Mutations in an antibody Fv modelled against a Holdemania PTS EIIA type-4 domain-containing protein

The site posed a problem of mixed chemistry: its helices and an adjoining loop placed acidic, basic and amide side chains beside a few hydrophobic ones, and a binder had to accommodate them all. Every structure and effect on binding described here was computed, not measured.

Target: MRYLIAGHGDYAQGVLNTLKFFKDDLNNVDLLPYNNDFEQQLQAYLDRRDPAEPLCVVTDLVGGSVNLEAMRQLQTRDFYLISGANISLLLEMLFSEVSDGAQIEEIVNAAKDQMVYVNAMMGARSE

Starting Fv: VH: QVQLQQSGGGLVQPGGSMKIFCAASGFKFKIYVIDWVRQSPEKGLEWVAEIKIAINGGETYYAESVKGRFTITRDDSKSRMSLQMNSLRAEDTGIYYCSGGLDFLEYWGQGTTVTVSS VL: DIQLTQTPLSLPVSLGDQASISCRSSQSLVDSDGSNMLHWYLQKPGQSPKLLIYKASVRESGVPDRFSGSGSGTDFTLKISSVEAEDLGVYFCSQNYGLTTFGGGTKLEIK

Predicted structure:
């Protein structure tokens, strides 16, 4: 599985830098930060990639400009698309041999449980 | 492929009512913003109404020229939408297109003619 | 409402000619992320409009390379490098920075 991390500002680079603390080999991770030519650059990336290598695109915000362009490309192209990923999701994707959308959906659903208001958890524990 | 198939339309007297329809196929209708746009020789292309996706509340918006007279609705389970047009006027005459997209008008139906005349 | 002014209203050409169509907006169409919310459509005779170019310069899938869009802010241009018979029809610009509006159209026709 190849990954393309796309987002506004330093999102893509920041995510990559964080993942490097946990996994040494990230040669299967590409970055595409948002810019004035993003739509053309995404199309060019999708045109040049090896179609035999499965692709998962990761975008910063559901419904943001990056996500909307990726969704537009998904109407005519074959790849997986995730938005709003936390680090737990991306680590599970990278360490697992993901082969289909059902596996991705399971990982996404499990990763939602890693978004917690810790104060509430510690309060329940003290009771 | 994405297709928007329209139905309804025809001749109606001033003050009358009419409902026109748009049916979608080849895509997940529920994630698309849907619009009606009309075309006449006098005004060209004129935006009429928009309905947002149901997940975000399904908000409706209308051009001032039709507000209070027209109602846009969608049924995501059947991949259909409609435009109810009441209190029709001669200036409402034109070809009505349904159009849809993620954030702008990407796909268009074939058009249906509405004629408001005595 | 945001007004879009297209020029020319009619553009007679010979096949193989370059064509250029202008769209001017009454206000800037640049969104908060820098995108130009201006789109180009072609309506062939007896057909509904079809998307050619979105966000000023991005070609829709299946649109030939002879079509290009440019401009930013208030001034936008659609160019056809070498006109073919299938390019004939009416060209519209449209914006969705605010409530959607359309230009008046430019008819591309053979001399």

Residues were numbered sequentially along each chain, and those not labelled heavy-chain or light-chain belong to the target. The starting Fv served as the first lead.

Trial 1. Light-chain p.Ser35Lys replaced a CDR-L1 serine that hydrogen-bonded to Tyr34. The variant's predicted affinity rose above that of the starting Fv, and it became the current lead. The lysine packed against Tyr34, hydrogen-bonded to the backbone of Asn35 and Asn36, and formed a salt bridge with Glu39. Its length and charge probably suited this acidic edge.

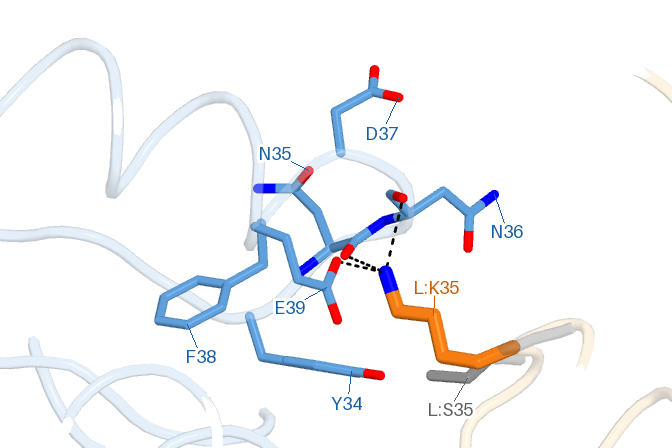
Light-chain p.Ser35Lys near Tyr34, Asn35, Asn36 and Glu39, with the old side chain gray, the new one orange and target residues blue. Throughout, dashed lines are the polar contacts of just the one model drawn; the description keeps to bonds found in a majority of the models.

Trial 2. Light-chain p.Asp33Ser and p.Lys35Leu altered both the aspartate contacting Tyr34 and Ser65 and the lysine paired with Glu39. When they were introduced, predicted binding weakened sharply, and both were discarded. The complex could not be modelled reliably, so neither mutation's share was clear.

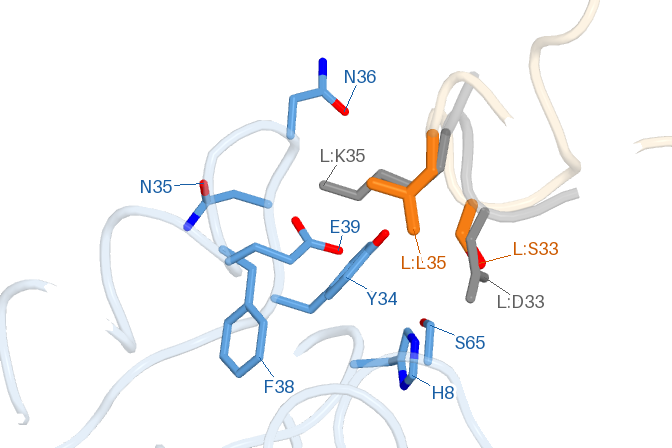
Light-chain p.Asp33Ser and p.Lys35Leu near His8, Tyr34, Glu39 and Ser65.

Trial 3. Light-chain p.Asp33Glu lengthened that same aspartate by one carbon. Introducing it increased predicted affinity, and it was retained. The glutamate still contacted Tyr34 and Ser65 and added a hydrogen bond to His8, suggesting that the acid benefited from greater reach.

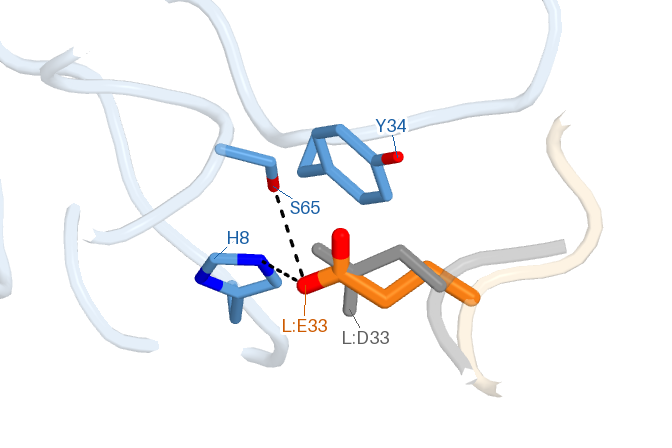
Light-chain p.Asp33Glu near His8, Tyr34 and Ser65.

Trial 4. Light-chain p.Gly98Asp changed a CDR-L3 glycine with no stable target contact. Computed affinity stayed level with the current lead, which was kept. The aspartate likewise found no partner.

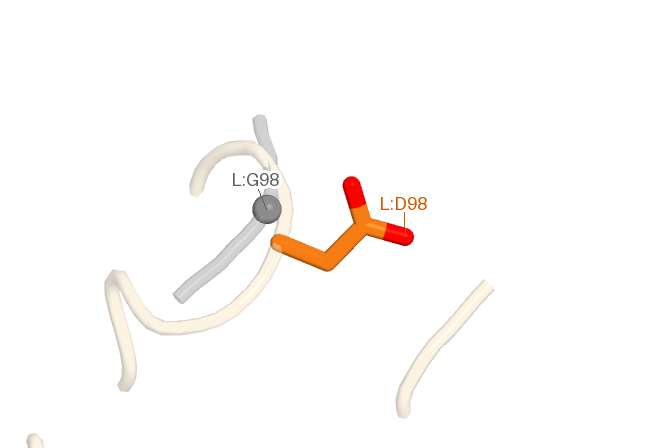
Light-chain p.Gly98Asp, with no target residue close enough to be drawn.

Trial 5. Heavy-chain p.Tyr32Phe removed the hydroxyl from a CDR-H1 tyrosine bonded to Gln75, while light-chain p.Glu33Asp shortened the acid that reached His8. With both present, predicted binding weakened, and neither was retained. The phenylalanine only grazed Gln75, and the aspartate lost His8. The reversal of trial 3 could have sufficed, leaving the hydroxyl's value uncertain.

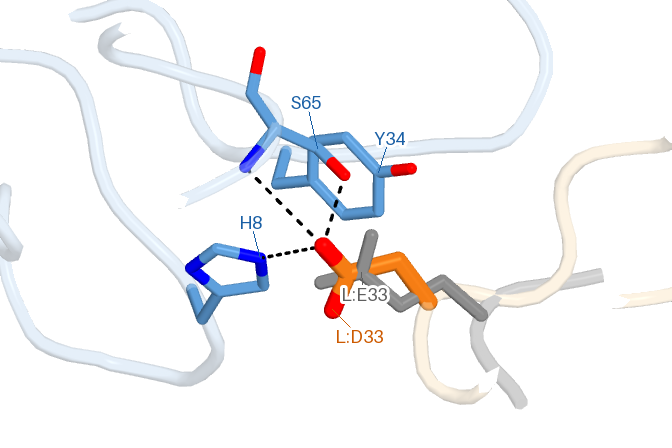
Light-chain p.Glu33Asp near His8, Tyr34 and Ser65.

Trial 6. Heavy-chain p.Tyr32Gln and light-chain p.Lys35Asp replaced partners of Gln75 and Glu39, respectively. Introducing them left predicted affinity about unchanged, and the current lead stood. The glutamine made no lasting contact, while the aspartate hydrogen-bonded to Tyr34 and Ser65 despite lying near the like-charged Glu39. Heavy-chain Tyr107 lost Gln75, but heavy-chain Val2 and Gly26 engaged it, so rearrangement may have offset the losses.

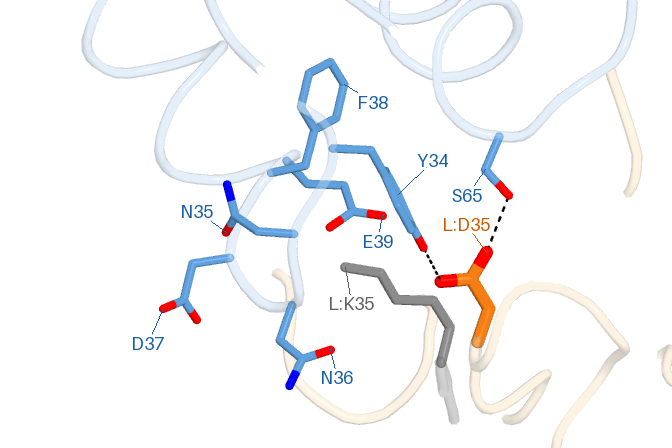
Light-chain p.Lys35Asp near Tyr34, Glu39 and Ser65.

Trial 7. Light-chain p.Tyr54Arg replaced a framework tyrosine that hydrogen-bonded to Gln43 and Glu69 and lay against Glu69 and Arg72. Predicted affinity sank far below the current lead, and the mutation was dropped. The arginine formed a salt bridge with Glu69 but sat beside Arg72, which lost its packing with heavy-chain Phe104. Repulsion and loss of the ring probably outweighed the new ion pair.

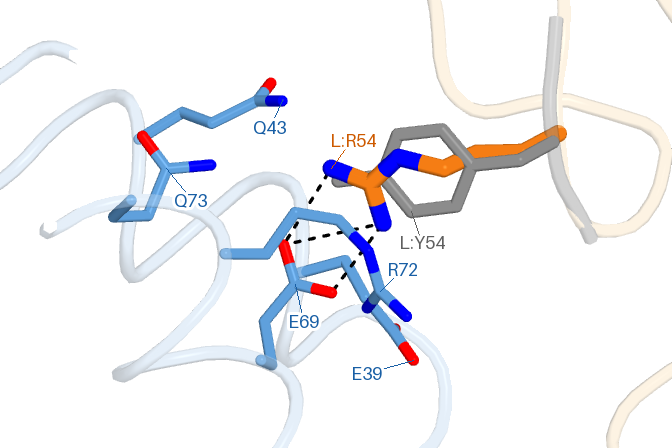
Light-chain p.Tyr54Arg near Gln43, Glu69 and Arg72.

Trial 8. Heavy-chain p.Lys30Glu and p.Ile31Val changed a CDR-H1 lysine without stable contacts and an isoleucine that brushed Met71. When both were introduced, predicted binding improved, and the pair was carried forward. The valine packed against Met71, whereas the glutamate remained unengaged. A closer hydrophobic fit was plausible, but so was an effect of the charge reversal, as neither was tested alone.

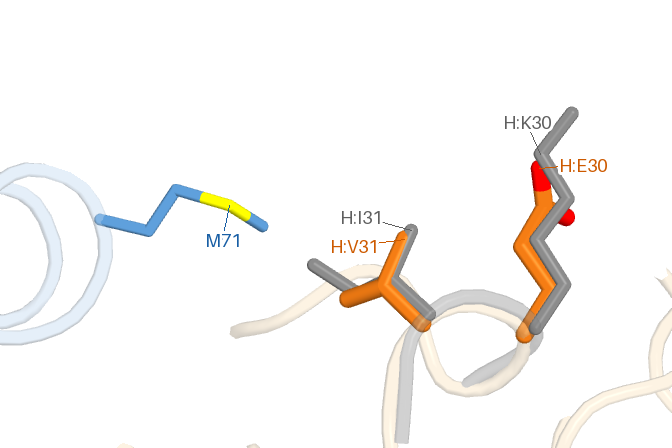
Heavy-chain p.Lys30Glu and p.Ile31Val near Met71.

Trial 9. Heavy-chain p.Ile55Leu exchanged a CDR-H2 residue lacking persistent contacts for its isomer. Introducing it left computed affinity essentially unchanged, and it was set aside. The leucine also stayed clear of the target.

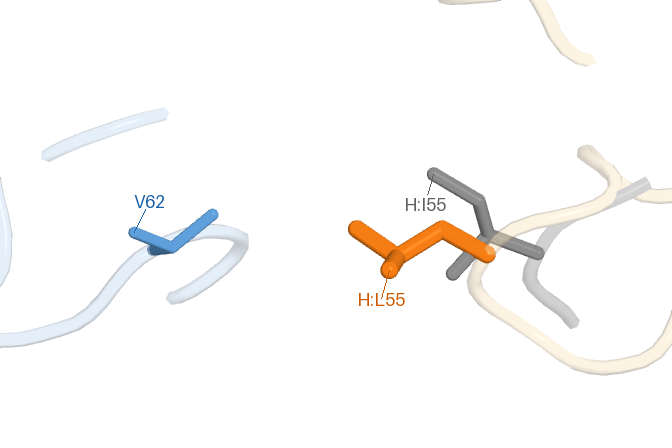
Heavy-chain p.Ile55Leu with Val62.

Trial 10. Light-chain p.Glu33Ile replaced the glutamate that now hydrogen-bonded to His8, Tyr34 and Ser65. The variant's predicted affinity fell far below the current lead, and it was rejected. Isoleucine preserved packing on Tyr34 but none of the hydrogen bonds, implying that this position depended on polar contacts.

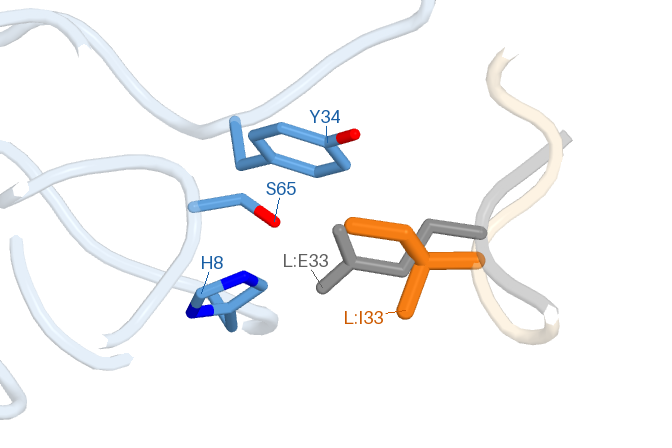
Light-chain p.Glu33Ile near His8, Tyr34 and Ser65.

Trial 11. Heavy-chain p.Tyr32Leu and light-chain p.Lys35Val put aliphatic groups in place of the tyrosine on Gln75 and the lysine spanning Tyr34, Asn35, Asn36 and Glu39. With these introduced, modelled binding weakened greatly, and both were discarded. The leucine lost Gln75, the valine scarcely reached Tyr34, and heavy-chain Val31 left Met71. Unlike the polar pair in trial 6, neither side chain could hydrogen-bond, which may explain the difference.

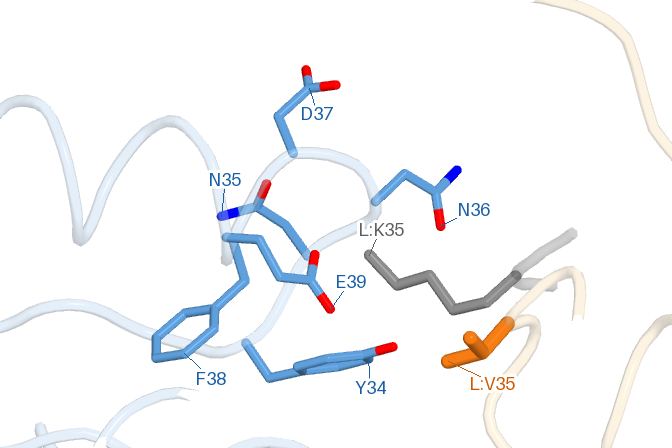
Light-chain p.Lys35Val near Tyr34, Asn35, Asn36 and Glu39.

Trial 12. Light-chain p.Glu33Tyr and p.Lys35Ser replaced the two charged residues contacting Tyr34 and its surroundings. Introducing them greatly decreased predicted affinity, and neither was kept. No dependable binding arrangement emerged. Because serine had been tolerated in the starting Fv, exchanging the acid for a bulky ring was the likelier cause.

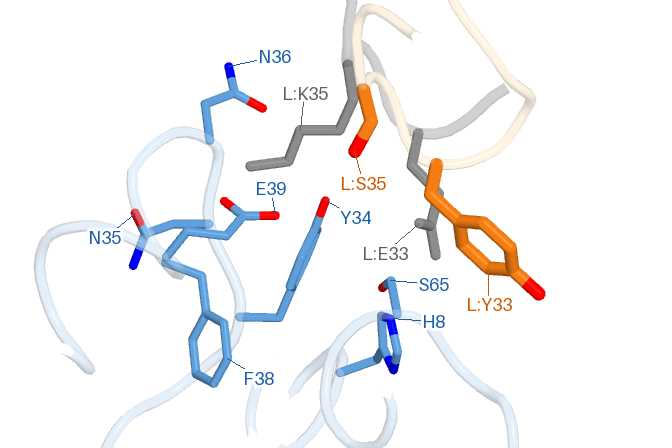
Light-chain p.Glu33Tyr and p.Lys35Ser near His8, Tyr34, Glu39 and Ser65.

Trial 13. Heavy-chain p.Leu102Arg changed a CDR-H3 leucine resting on Leu68, Met71 and Arg72, and light-chain p.Ser61Ala changed a CDR-L2 serine at the fringe of Thr76. Predicted affinity dropped far below the current lead, which remained in place. The Fv could not be positioned with confidence. A cation on a hydrophobic patch beside Arg72 seemed the probable cause, although it was not isolated.

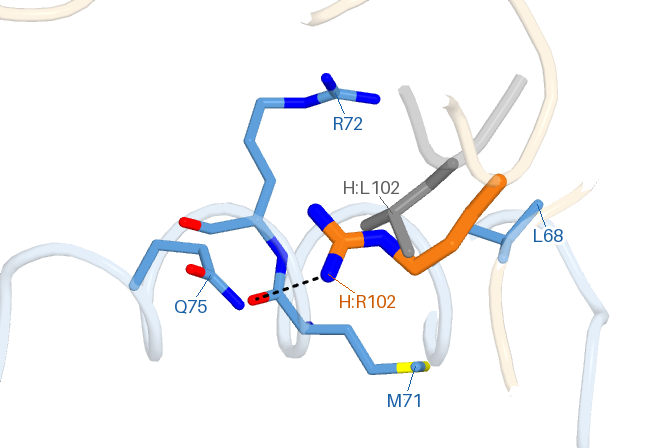
Heavy-chain p.Leu102Arg near Leu68, Met71 and Arg72.

Trial 14. Heavy-chain p.Ile55Leu was combined with light-chain p.Glu60Ala in CDR-L2, where neither original residue held a stable contact. When both were introduced, predicted binding improved, and the variant became the current lead. Neither new residue engaged the target, and light-chain Tyr54 lost its bond to Gln43, so contacts did not explain the gain. The neutral result of trial 9 pointed to removal of the glutamate, alone or in combination.

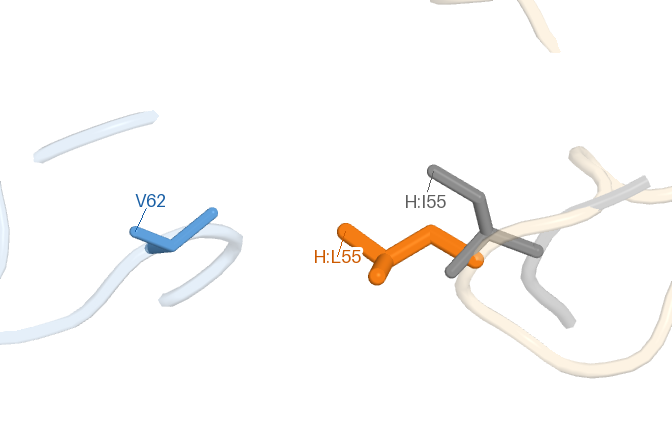
Heavy-chain p.Ile55Leu with Val62.

Trial 15. Heavy-chain p.Phe104Trp enlarged a CDR-H3 ring packed against Arg72. Introducing it decreased predicted affinity, and it was not adopted. The tryptophan still lay on Arg72, but heavy-chain Val31 lost Met71, suggesting that the extra bulk shifted the fit.

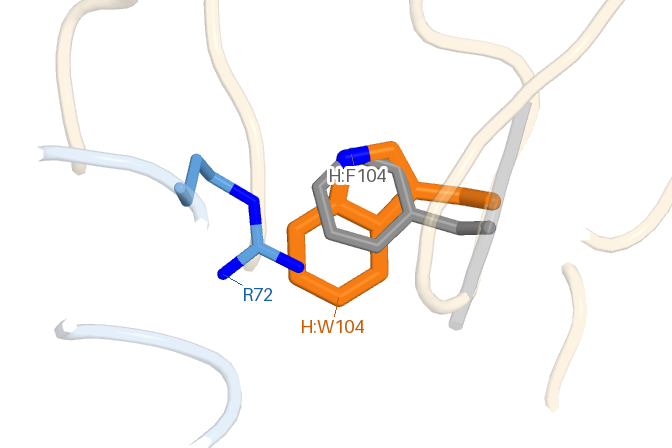
Heavy-chain p.Phe104Trp near Arg72.

Trial 16. Heavy-chain p.Asn56Lys added a charge at a CDR-H2 position that made no sustained contact. Expected affinity remained level with the current lead, and the asparagine was kept. The lysine apparently lay too far from the target to matter.

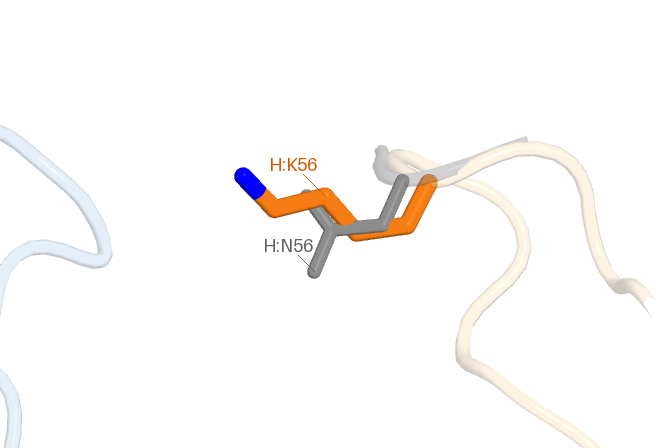
Heavy-chain p.Asn56Lys, with no target residue within drawing range.

Trial 17. Heavy-chain p.Leu102Trp enlarged the leucine seated on Leu68, Met71 and Arg72. With it introduced, predicted binding weakened sharply, and it was rejected. The tryptophan touched all three as well as Gln75, and light-chain Ser61 gained a hydrogen bond to Thr76, yet heavy-chain Val31 again lost Met71. The patch probably suited a compact side chain better, despite the added contacts.

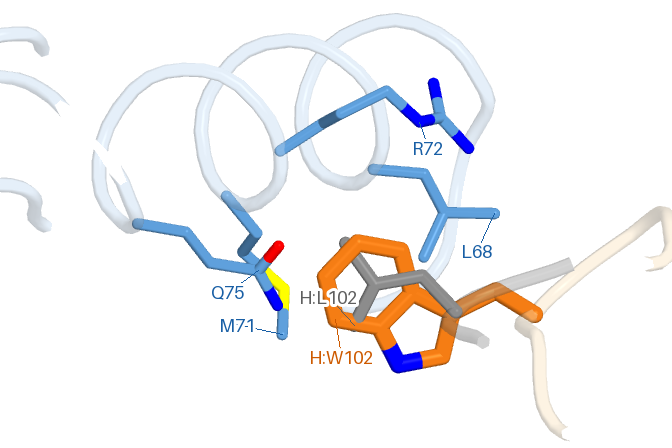
Heavy-chain p.Leu102Trp near Leu68, Met71, Arg72 and Gln75.

The best design overall came from trial 14. It carried heavy-chain p.Lys30Glu, p.Ile31Val and p.Ile55Leu with light-chain p.Asp33Glu, p.Ser35Lys and p.Glu60Ala. Its predicted binding far exceeded that of the starting Fv, although the modelled interface was only moderately certain.

Final Fv: VH: QVQLQQSGGGLVQPGGSMKIFCAASGFKFEVYVIDWVRQSPEKGLEWVAEIKIALNGGETYYAESVKGRFTITRDDSKSRMSLQMNSLRAEDTGIYYCSGGLDFLEYWGQGTTVTVSS VL: DIQLTQTPLSLPVSLGDQASISCRSSQSLVDSEGKNMLHWYLQKPGQSPKLLIYKASVRASGVPDRFSGSGSGTDFTLKISSVEAEDLGVYFCSQNYGLTTFGGGTKLEIK

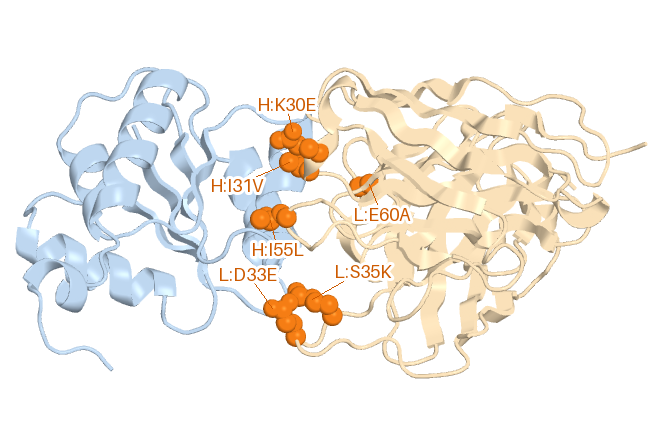
The final complex, with the target pale blue, the binder pale orange and side chains differing from the start shown as orange spheres.

Overall, the predictions favored polar reach toward the target's loop and closely sized packing on its helices. Light-chain position 33 called for an acid, preferably glutamate, to bond with His8, Tyr34 and Ser65. Light-chain position 35 favored lysine directed at Glu39, although aspartate was tolerated in one combination. The Leu68, Met71 and Arg72 patch suited heavy-chain Leu102, with heavy-chain Val31 alongside. Arg72 was best served by the rings of heavy-chain Phe104 and light-chain Tyr54, and it formed salt bridges with the untested heavy-chain Asp103 and Glu106. Heavy-chain Tyr32 and Tyr107 held Gln75, though with some apparent latitude. The predictions argued against aliphatic replacements for the polar CDR-L1 contacts, added positive charge beside Arg72, and tryptophan at heavy-chain positions 102 and 104.